# Minibinder mutations at the surface of a YkgJ family protein

The binder covered a target surface with two neighboring parts: a patch of loops and strands with exposed aromatic rings and backbone groups, and a helical face rich in polar and charged side chains. The target was a YkgJ family cysteine cluster protein from Planctomycetota, possibly a single domain of it.

Target sequence: MENHNSEKKQTVSREQLFSELKELYRLFEQDLSLINPCCNKCGSCCNFGKYDHVLYASSIEVDYLTHHVKVPDFDISEDVCPFLKNNKCDVRDYRMLSCRTFYCDEKHKEETQLLHEKYHRLIKALYNKYHLDWKYSPFLSQLK

Starting minibinder, 64 residues: NYRIIIFIPIPEDDSEEARRIHKAVKKIVEKLAEKLGYKAYPLPYFVDSDGYLVLQFRLRRLKQ

A model of the two together, with the target as the first chain:
Amino acid sequence: MENHNSEKKQTVSREQLFSELKELYRLFEQDLSLINPCCNKCGSCCNFGKYDHVLYASSIEVDYLTHHVKVPDFDISEDVCPFLKNNKCDVRDYRMLSCRTFYCDEKHKEETQLLHEKYHRLIKALYNKYHLDWKYSPFLSQLK
Amino acid sequence: NYRIIIFIPIPEDDSEEARRIHKAVKKIVEKLAEKLGYKAYPLPYFVDSDGYLVLQFRLRRLKQ
């Protein structure tokens, strides 16, 4: 009896957490549209090694993505996002905050940095609300 | 081309200190890049879950 109630309550809490994360992504996209940064849609930033960066993500963002999509087999040493297909992101609606803020547009870099900080902080606040241990680390390592 | 990643311990939730540190480090990295014949492009910075401010820079060769 108690174990069934605990499992049901835990499942509802996870659905609530994902719903709140989805709402944060929606609000982020509204704010981002006001900045309207330029994107070449070339997929270069999803090739992390060739773009010369390490992409980071929070654990609930990775969990949200992997809850909705199957992770392809990939070689972590290639340093390429496994969801890069035909030079574009195959999982756009489930992208982590870092992917949503990453633009080649140098003109709006300060504005996108501030927007990232705002939503990074709001995502971190969900960890406190749901009594989760904060984890923010390299994305590819979390997929293994 | 090169990538520079710097990890600096920082008090949690101190975004003003993070900005101050990033500004100072950016100046140093830009001078290093110039001396080496490169241009430095700062990437978004943030504090990871281990409490380090993570600063990333792309160094791209100036002339080709």
């Amino acid at each position: 009896m108690e174990n069934h109630n605990s499992e049901k309550k835990q499942t509802v809490s996870r659905e609530q957490l994902f719903s709140e994360l989805k709402e944060l992504y929606r609000l982020f996209e509204q704010d981002l549209s006001l900045i309207n940064p330029c994107c070449n849609k070339c997929g270069s930033c999803c090739n992390f090694g060739k773009y010369d960066h390490v992409l980071y993500a929070s654990s609930i963002e990775v969990d949200y993505l992997t809850h909705h999509v199957k992770v392809p087999d990939f070689d972590i040493s290639e340093d390429v996002c496994p969801f890069l297909k035909n030079n574009k992101c195959d999982v756009r609606d489930y992208r982590m905050l870092s992917c949503r803020t990453f633009y080649c547009d140098e003109k709006h870099k300060e504005e996108t940095q501030l927007l990232h900080e705002k939503y990074h902080r709001l995502i971190k606040a969900l960890y406190n609300k749901y009594h989760l241990d904060w984890k923010y680390s390299p994305f590819l390592s979390q997929l293994k | 081309n090169y990538r520079i990643i710097i990890f600096i311990p920082i008090p949690e939730d101190d975004s003003e200190e993070a900005r101050r540190i990033h500004k100072a480090v950016k100046k140093i990295v830009e001078k290093l890049a110039e001396k080496l014949g490169y241009k430095a492009y700062p990437l978004p910075y943030f504090v990871d879950s281990d409490g380090y401010l993570v600063l990333q820079f792309r160094l791209r060769r100036l002339k080709q």

The starting binder laid its strands against target Y51 to V54 and Y56, while its loops reached F102, Q113 and W134 to Y136, and its helix approached E117. Each round mutated the running best and was compared with it. All structures and effects on binding were computed, not measured, and each verdict reflects how a structure prediction model rated the interface.

## Round 1: F7R

Binder F7, on the first strand, only grazed target Y56. The predicted effect of arginine was negative. The variant could not be placed reliably on the target, possibly because a charge suited this site poorly.

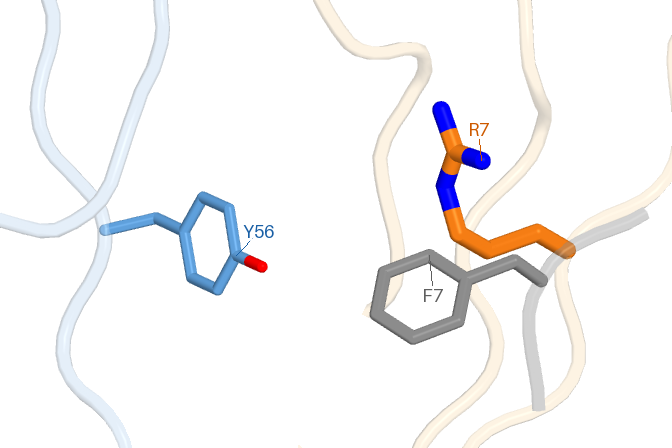
F7R beside target Y56, with the old side chain gray, the new one orange and target residues blue, as in all close-ups. Each close-up shows one of several predicted models, with close polar atoms joined by dashes; only those that persist from model to model count as bonds in the text.

## Round 2: R3Y

Binder R3, also on the first strand, rested against target D52 and H53. Tyrosine was disfavored by the calculation. No dependable binding mode emerged, and the loss of a positive charge beside an acidic residue may have been the cause.

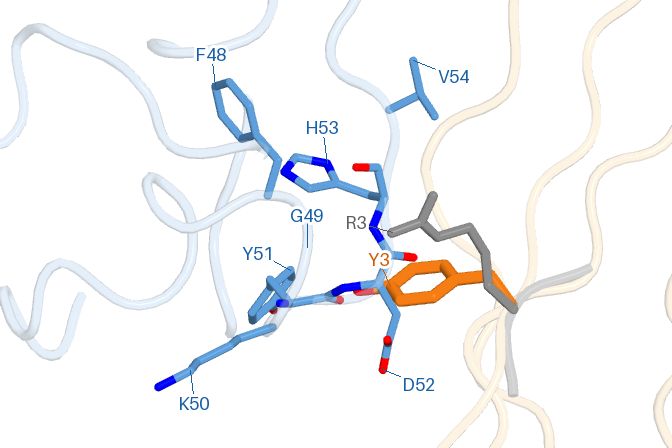
R3Y laid onto the earlier design's pose, with target F48 to V54.

## Round 3: D48N

On the third strand, binder D48 lay against target Y56. The asparagine variant underperformed in silico, and its placement was uncertain. Since the two side chains are similar in size, the carboxylate's charge or hydrogen bonding probably mattered.

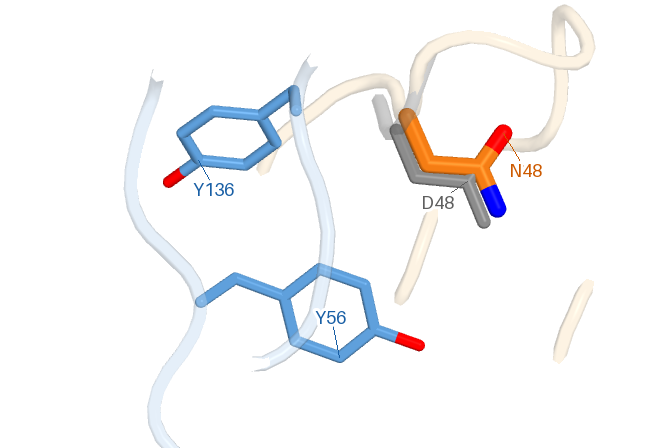
D48N with target Y56 and Y136.

## Round 4: P44L

Binder P44 sat in a loop, making only marginal contact with target Q113. With leucine, the design was predicted to bind far more tightly and became the running best. L44 nestled against target T101, Q113 and H116, and binder R58 gained contact with target D52. The longer nonpolar side chain likely filled space that proline had left open.

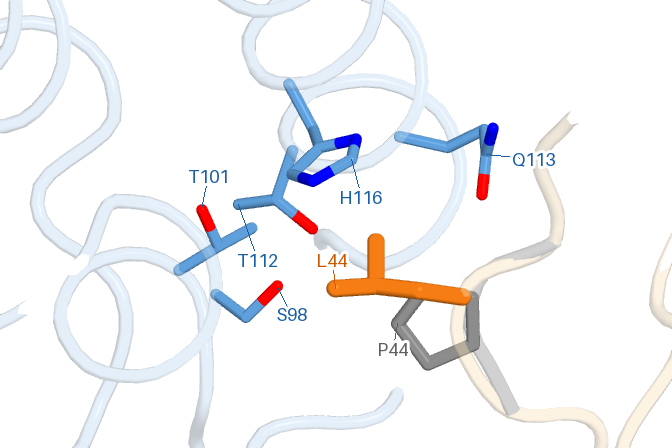
P44L among target T101, Q113 and H116.

## Round 5: A18K

A18, in the binder's helix, had no lasting contact with the target. Lysine was superior by the score and was carried forward. K18 formed a salt bridge with target E117, though it also came near the positive R121. The new pairing apparently outweighed both that repulsion and the loss of salt bridges from binder E12 to target K124 and binder R19 to target E117.

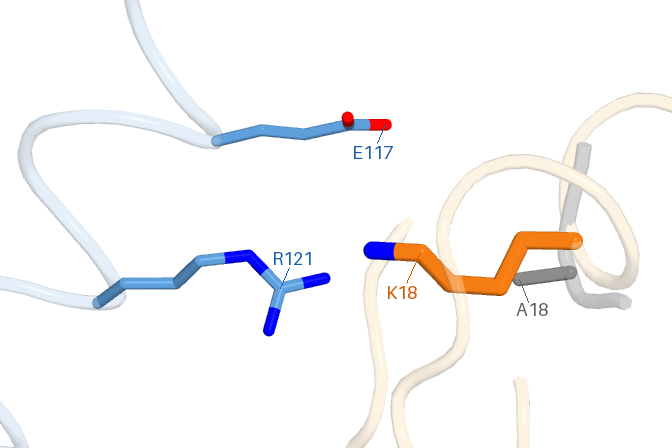
A18K with target E117 and R121.

## Round 6: F46Y + V47P + R60Y

Binder F46 leaned on target Y56 and Y136, and binder V47 skimmed H120 and Y136. Binder R60 paired with target D52 and hydrogen bonded to the K50 backbone. The combination was strongly disfavored by the calculation and gave no trustworthy complex. Proline may have disrupted the third strand, and tyrosine could not preserve the R60 salt bridge, but no mutation was isolated.

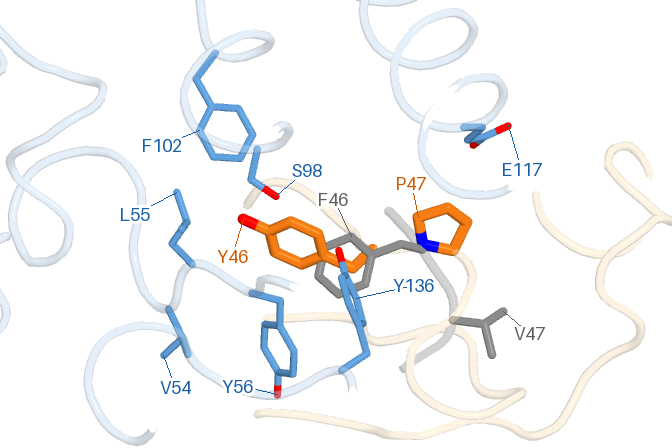
F46Y and V47P with target residues including Y56, F102 and Y136.

## Round 7: K63P

K63, near the binder's C terminus, had no stable partner on the target. The predicted effect was neutral, and the running best kept lysine. Proline found no partner either, as might be expected outside the interface.

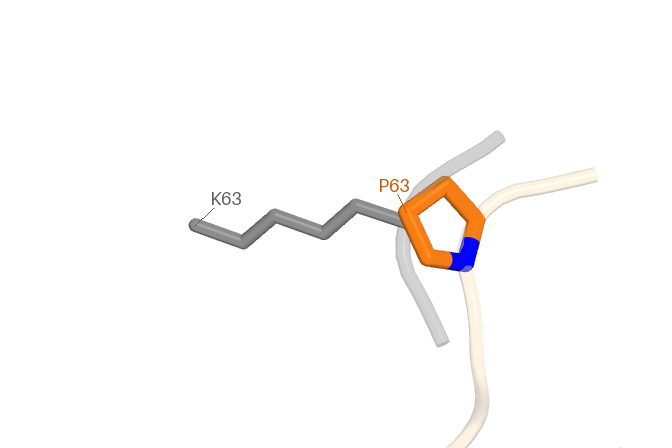
K63P, with no target residue near enough to draw.

## Round 8: K18Q + R19Y + F46Y

Binder K18 held a salt bridge to target E117, binder R19 brushed L114, and binder F46 contacted Y56 and Y136. This set was far inferior by the score, with no reliable placement. Removing the K18 charge was one plausible cause. F46Y had also appeared in round 6, but again its own effect could not be separated.

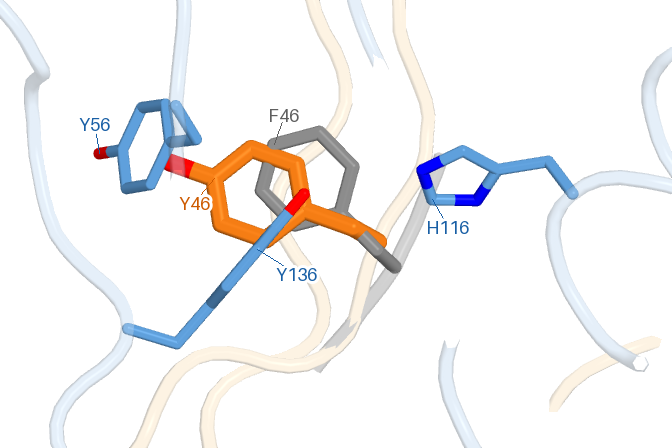
F46Y laid onto the earlier design's pose, with target Y56, H116 and Y136.

## Round 9: F7R + K23R + K63P

Binder F7 lightly touched target Y56, while binder K23, in the helix, and K63 had no regular contacts. The variant was predicted to bind much more weakly. R7 still only grazed Y56, R23 and P63 stayed unengaged, and binder R60 lost its salt bridge to target D52. Rounds 1 and 7 made F7R a likelier culprit than K63P, although K23R was not tested alone.

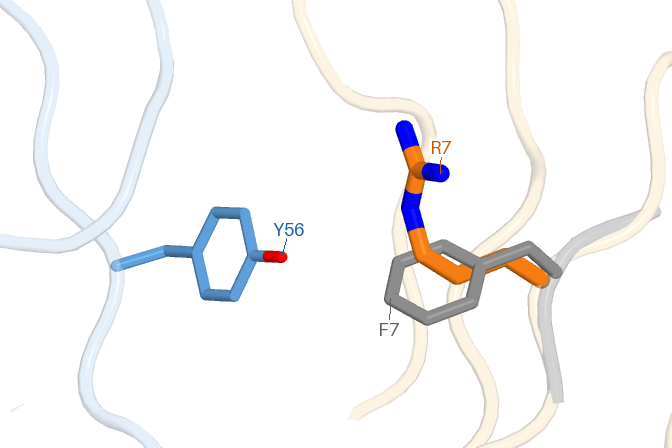
F7R next to target Y56.

## Round 10: P42L + L44I + F57L

Binder P42 just reached target K109, binder L44 sat against T101, Q113 and H116, and binder F57 had no consistent target contact. The predicted effect was strongly negative, and the binding geometry was unresolved. Isoleucine, which branches nearer the backbone, may have fitted the L44 site poorly, or the other mutations may have disturbed the fold.

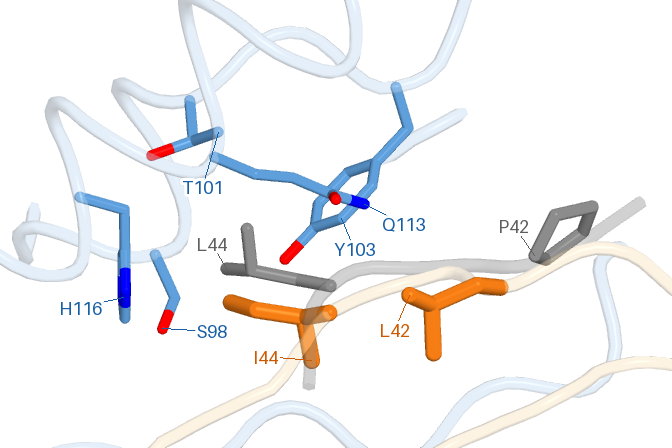
L44I and P42L with target T101, Y103, Q113 and H116.

## Round 11: F57H

F57, on the binder's fourth strand, did not steadily engage the target. Histidine underperformed by a wide margin in silico and yielded no credible placement. Interface contacts did not explain this; the nonpolar ring may have supported the binder's own core.

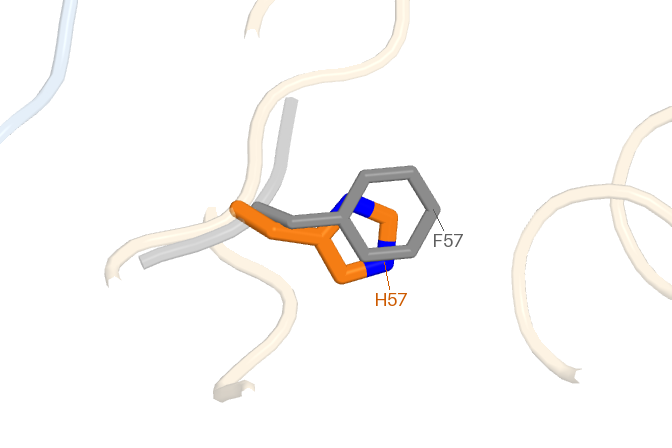
F57H laid onto the earlier design's pose, with no target residue close enough to show.

## Round 12: Y45F

Binder loop residue Y45 lay against target Q113 and hydrogen bonded to it through its own backbone. The calculation heavily disfavored phenylalanine, leaving the complex ill defined. Only a hydroxyl had been removed, which those contacts did not obviously need. Y45 had hydrogen bonded to target E117 in the starting design, so a polar role remained plausible.

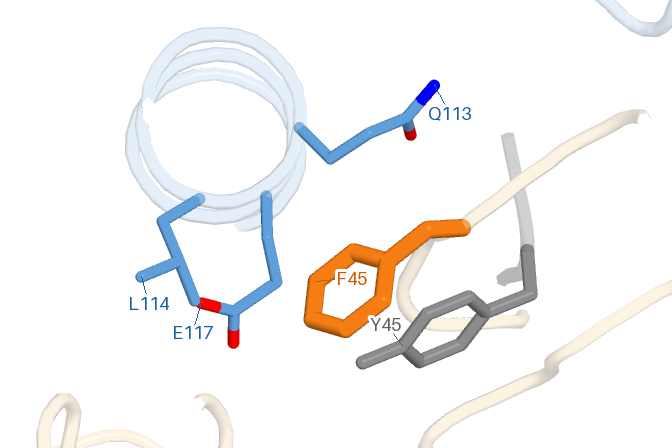
Y45F with target Q113, L114 and E117.

## Round 13: S15L + K23R + E34K

In the binder's helix, S15 hydrogen bonded to target E117 and R121, whereas K23 and E34 lacked steady target partners. The variant outperformed the running best in silico, and all three mutations were kept. L15 rested on target E117, while R23 and K34 remained unengaged. Binder R60 gained a hydrogen bond to the target Y51 backbone, and binder D13 came near the like charge of E117. S15L was the only mutation at the interface, but its share of the gain was not isolated.

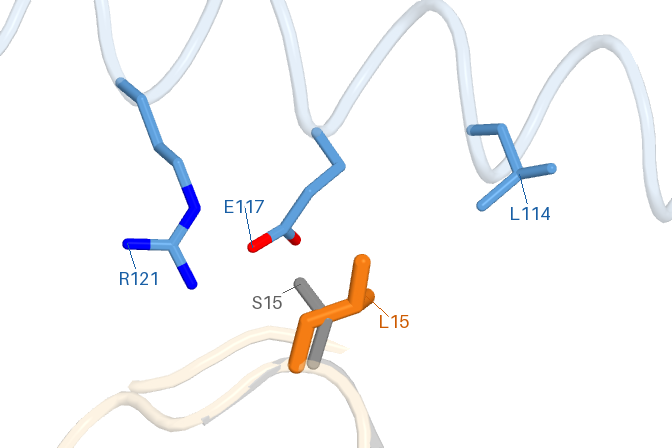
S15L with target L114, E117 and R121.

## Round 14: L15V

Binder L15 lay along target E117. Valine was far inferior by the score. It made only glancing contact with target E117 and R121, and binder D48 lost its contact with target Y56. Valine's shorter reach and lower preference for helices could both have contributed.

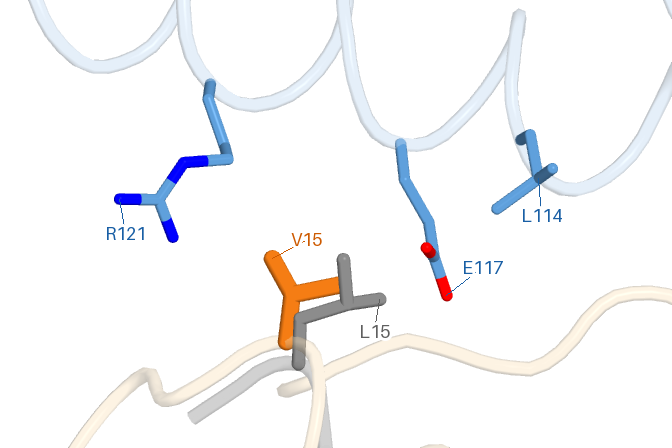
L15V with target L114, E117 and R121.

## Round 15: D14E

D14, in the loop before the binder's helix, made faint contact with target R121. The glutamate variant was predicted to bind far more weakly. E14 had no persistent target contact, but so small a loss hardly explained the result. The shorter aspartate may have capped the start of the helix better.

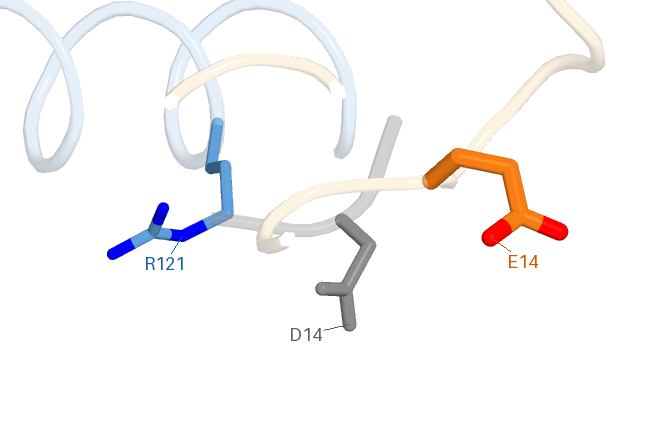
D14E near target R121.

## Round 16: L44W

Binder L44 fitted against target T101, Q113 and H116. Tryptophan had a large negative predicted effect. It kept those partners and added target Y103, but neighboring binder L43 lost contact with target F102. The bulky ring probably displaced the loop, suggesting that fit mattered more than size.

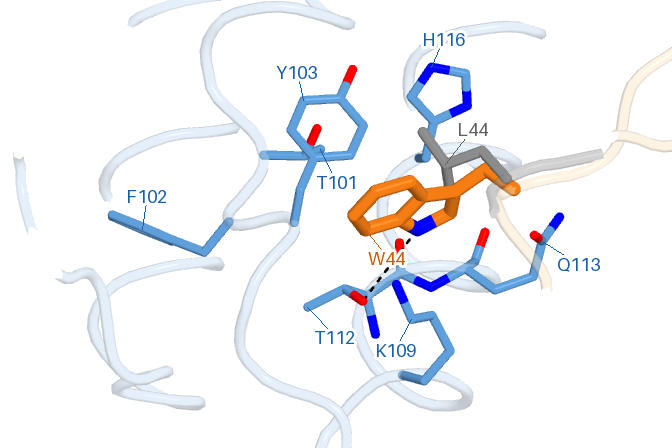
L44W among target T101, F102, Y103, Q113 and H116.

## Round 17: Y2N + R3H + R58T

Binder Y2 skimmed target D52. Binder R3 contacted D52, hydrogen bonded to the H53 backbone and formed a salt bridge with D79. Binder R58 lay against Y51 and D52 and bonded to the Y51 backbone. The calculation strongly disfavored the set and settled on no clear complex. The shorter replacements probably could not reproduce the arginine contacts, though the individual effects were unknown.

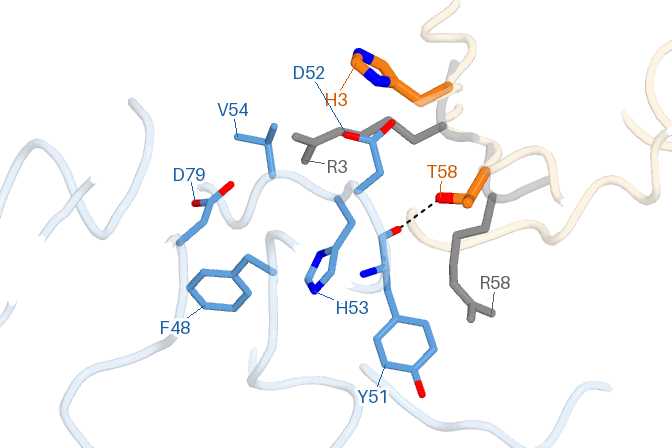
R3H and R58T with target Y51, D52, H53 and D79.

## Round 18: F7L

Binder F7 sat at the edge of target Y56. Leucine was about equal by the score and was not adopted. L7 made no sustained target contact. Together with round 1, this suggested that the position preferred a nonpolar side chain without needing a ring.

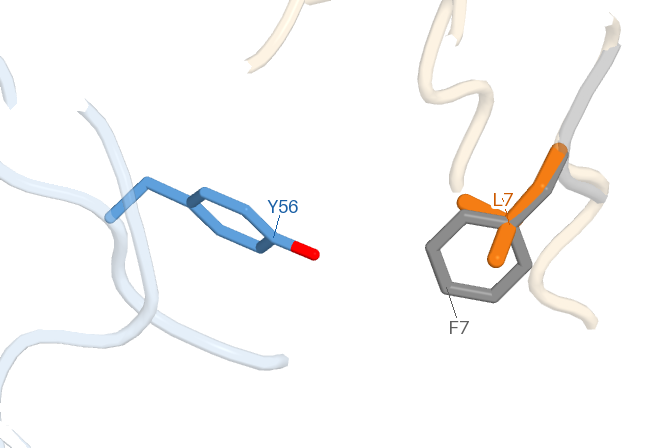
F7L beside target Y56.

## Round 19: I5T

Binder I5, on the first strand, pressed against target V54. Threonine greatly underperformed in silico, and no firm binding mode was found. A smaller, polar side chain likely weakened this hydrophobic contact.

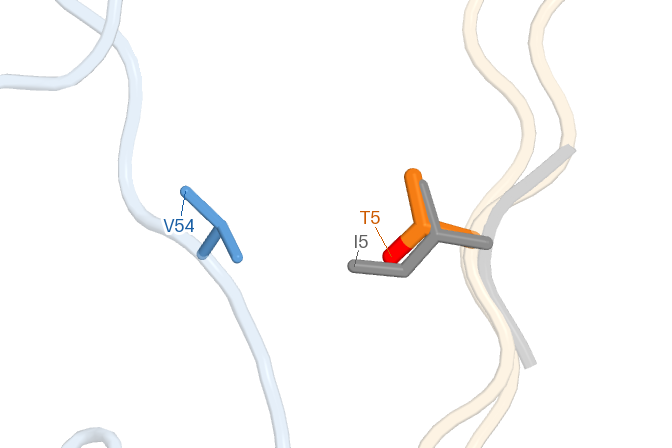
I5T laid onto the earlier design's pose, with target V54.

## The overall best design

The best design came from round 13 and carried S15L + A18K + K23R + E34K + P44L. It was far superior to the start by the score, and its interface was predicted with confidence.

Final sequence: NYRIIIFIPIPEDDLEEKRRIHRAVKKIVEKLAKKLGYKAYPLLYFVDSDGYLVLQFRLRRLKQ

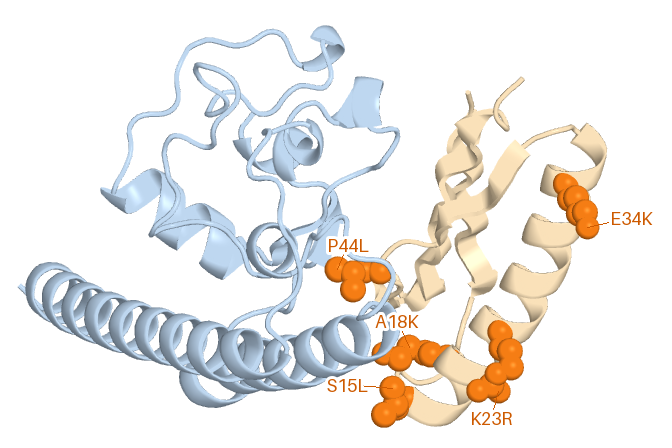
The final complex, with the target pale blue, the binder pale orange and side chains that differ from the start as orange spheres.

## What this target wants from a binder

On the target's helical face, the predictions favored leucine at binder position 44, against T101, Q113 and H116, over both proline and tryptophan. They also favored tyrosine at 45 beside target Q113, and a positive charge at 18 to pair with target E117. At 15, leucine lying along E117 was preferred to valine.

On the patch of loops and strands, the favored design used binder R3, R58 and R60 to engage target D52, D79 and the backbone around Y51, although only R3 was tested alone. Nonpolar binder I5 suited target V54, and binder D48 was preferred to asparagine beside target Y56. Binder L43, F46, S49 and Q56 also carried the modelled interface, meeting target F102, Y56, Y136 and V54 respectively, but their side chain needs were not isolated.

The predictions argued against a positive charge at binder position 7, a small polar residue at 5 and excess bulk at 44. They also disfavored seemingly mild changes such as D14E and Y45F, and favored keeping F57, which probably served the binder's own fold.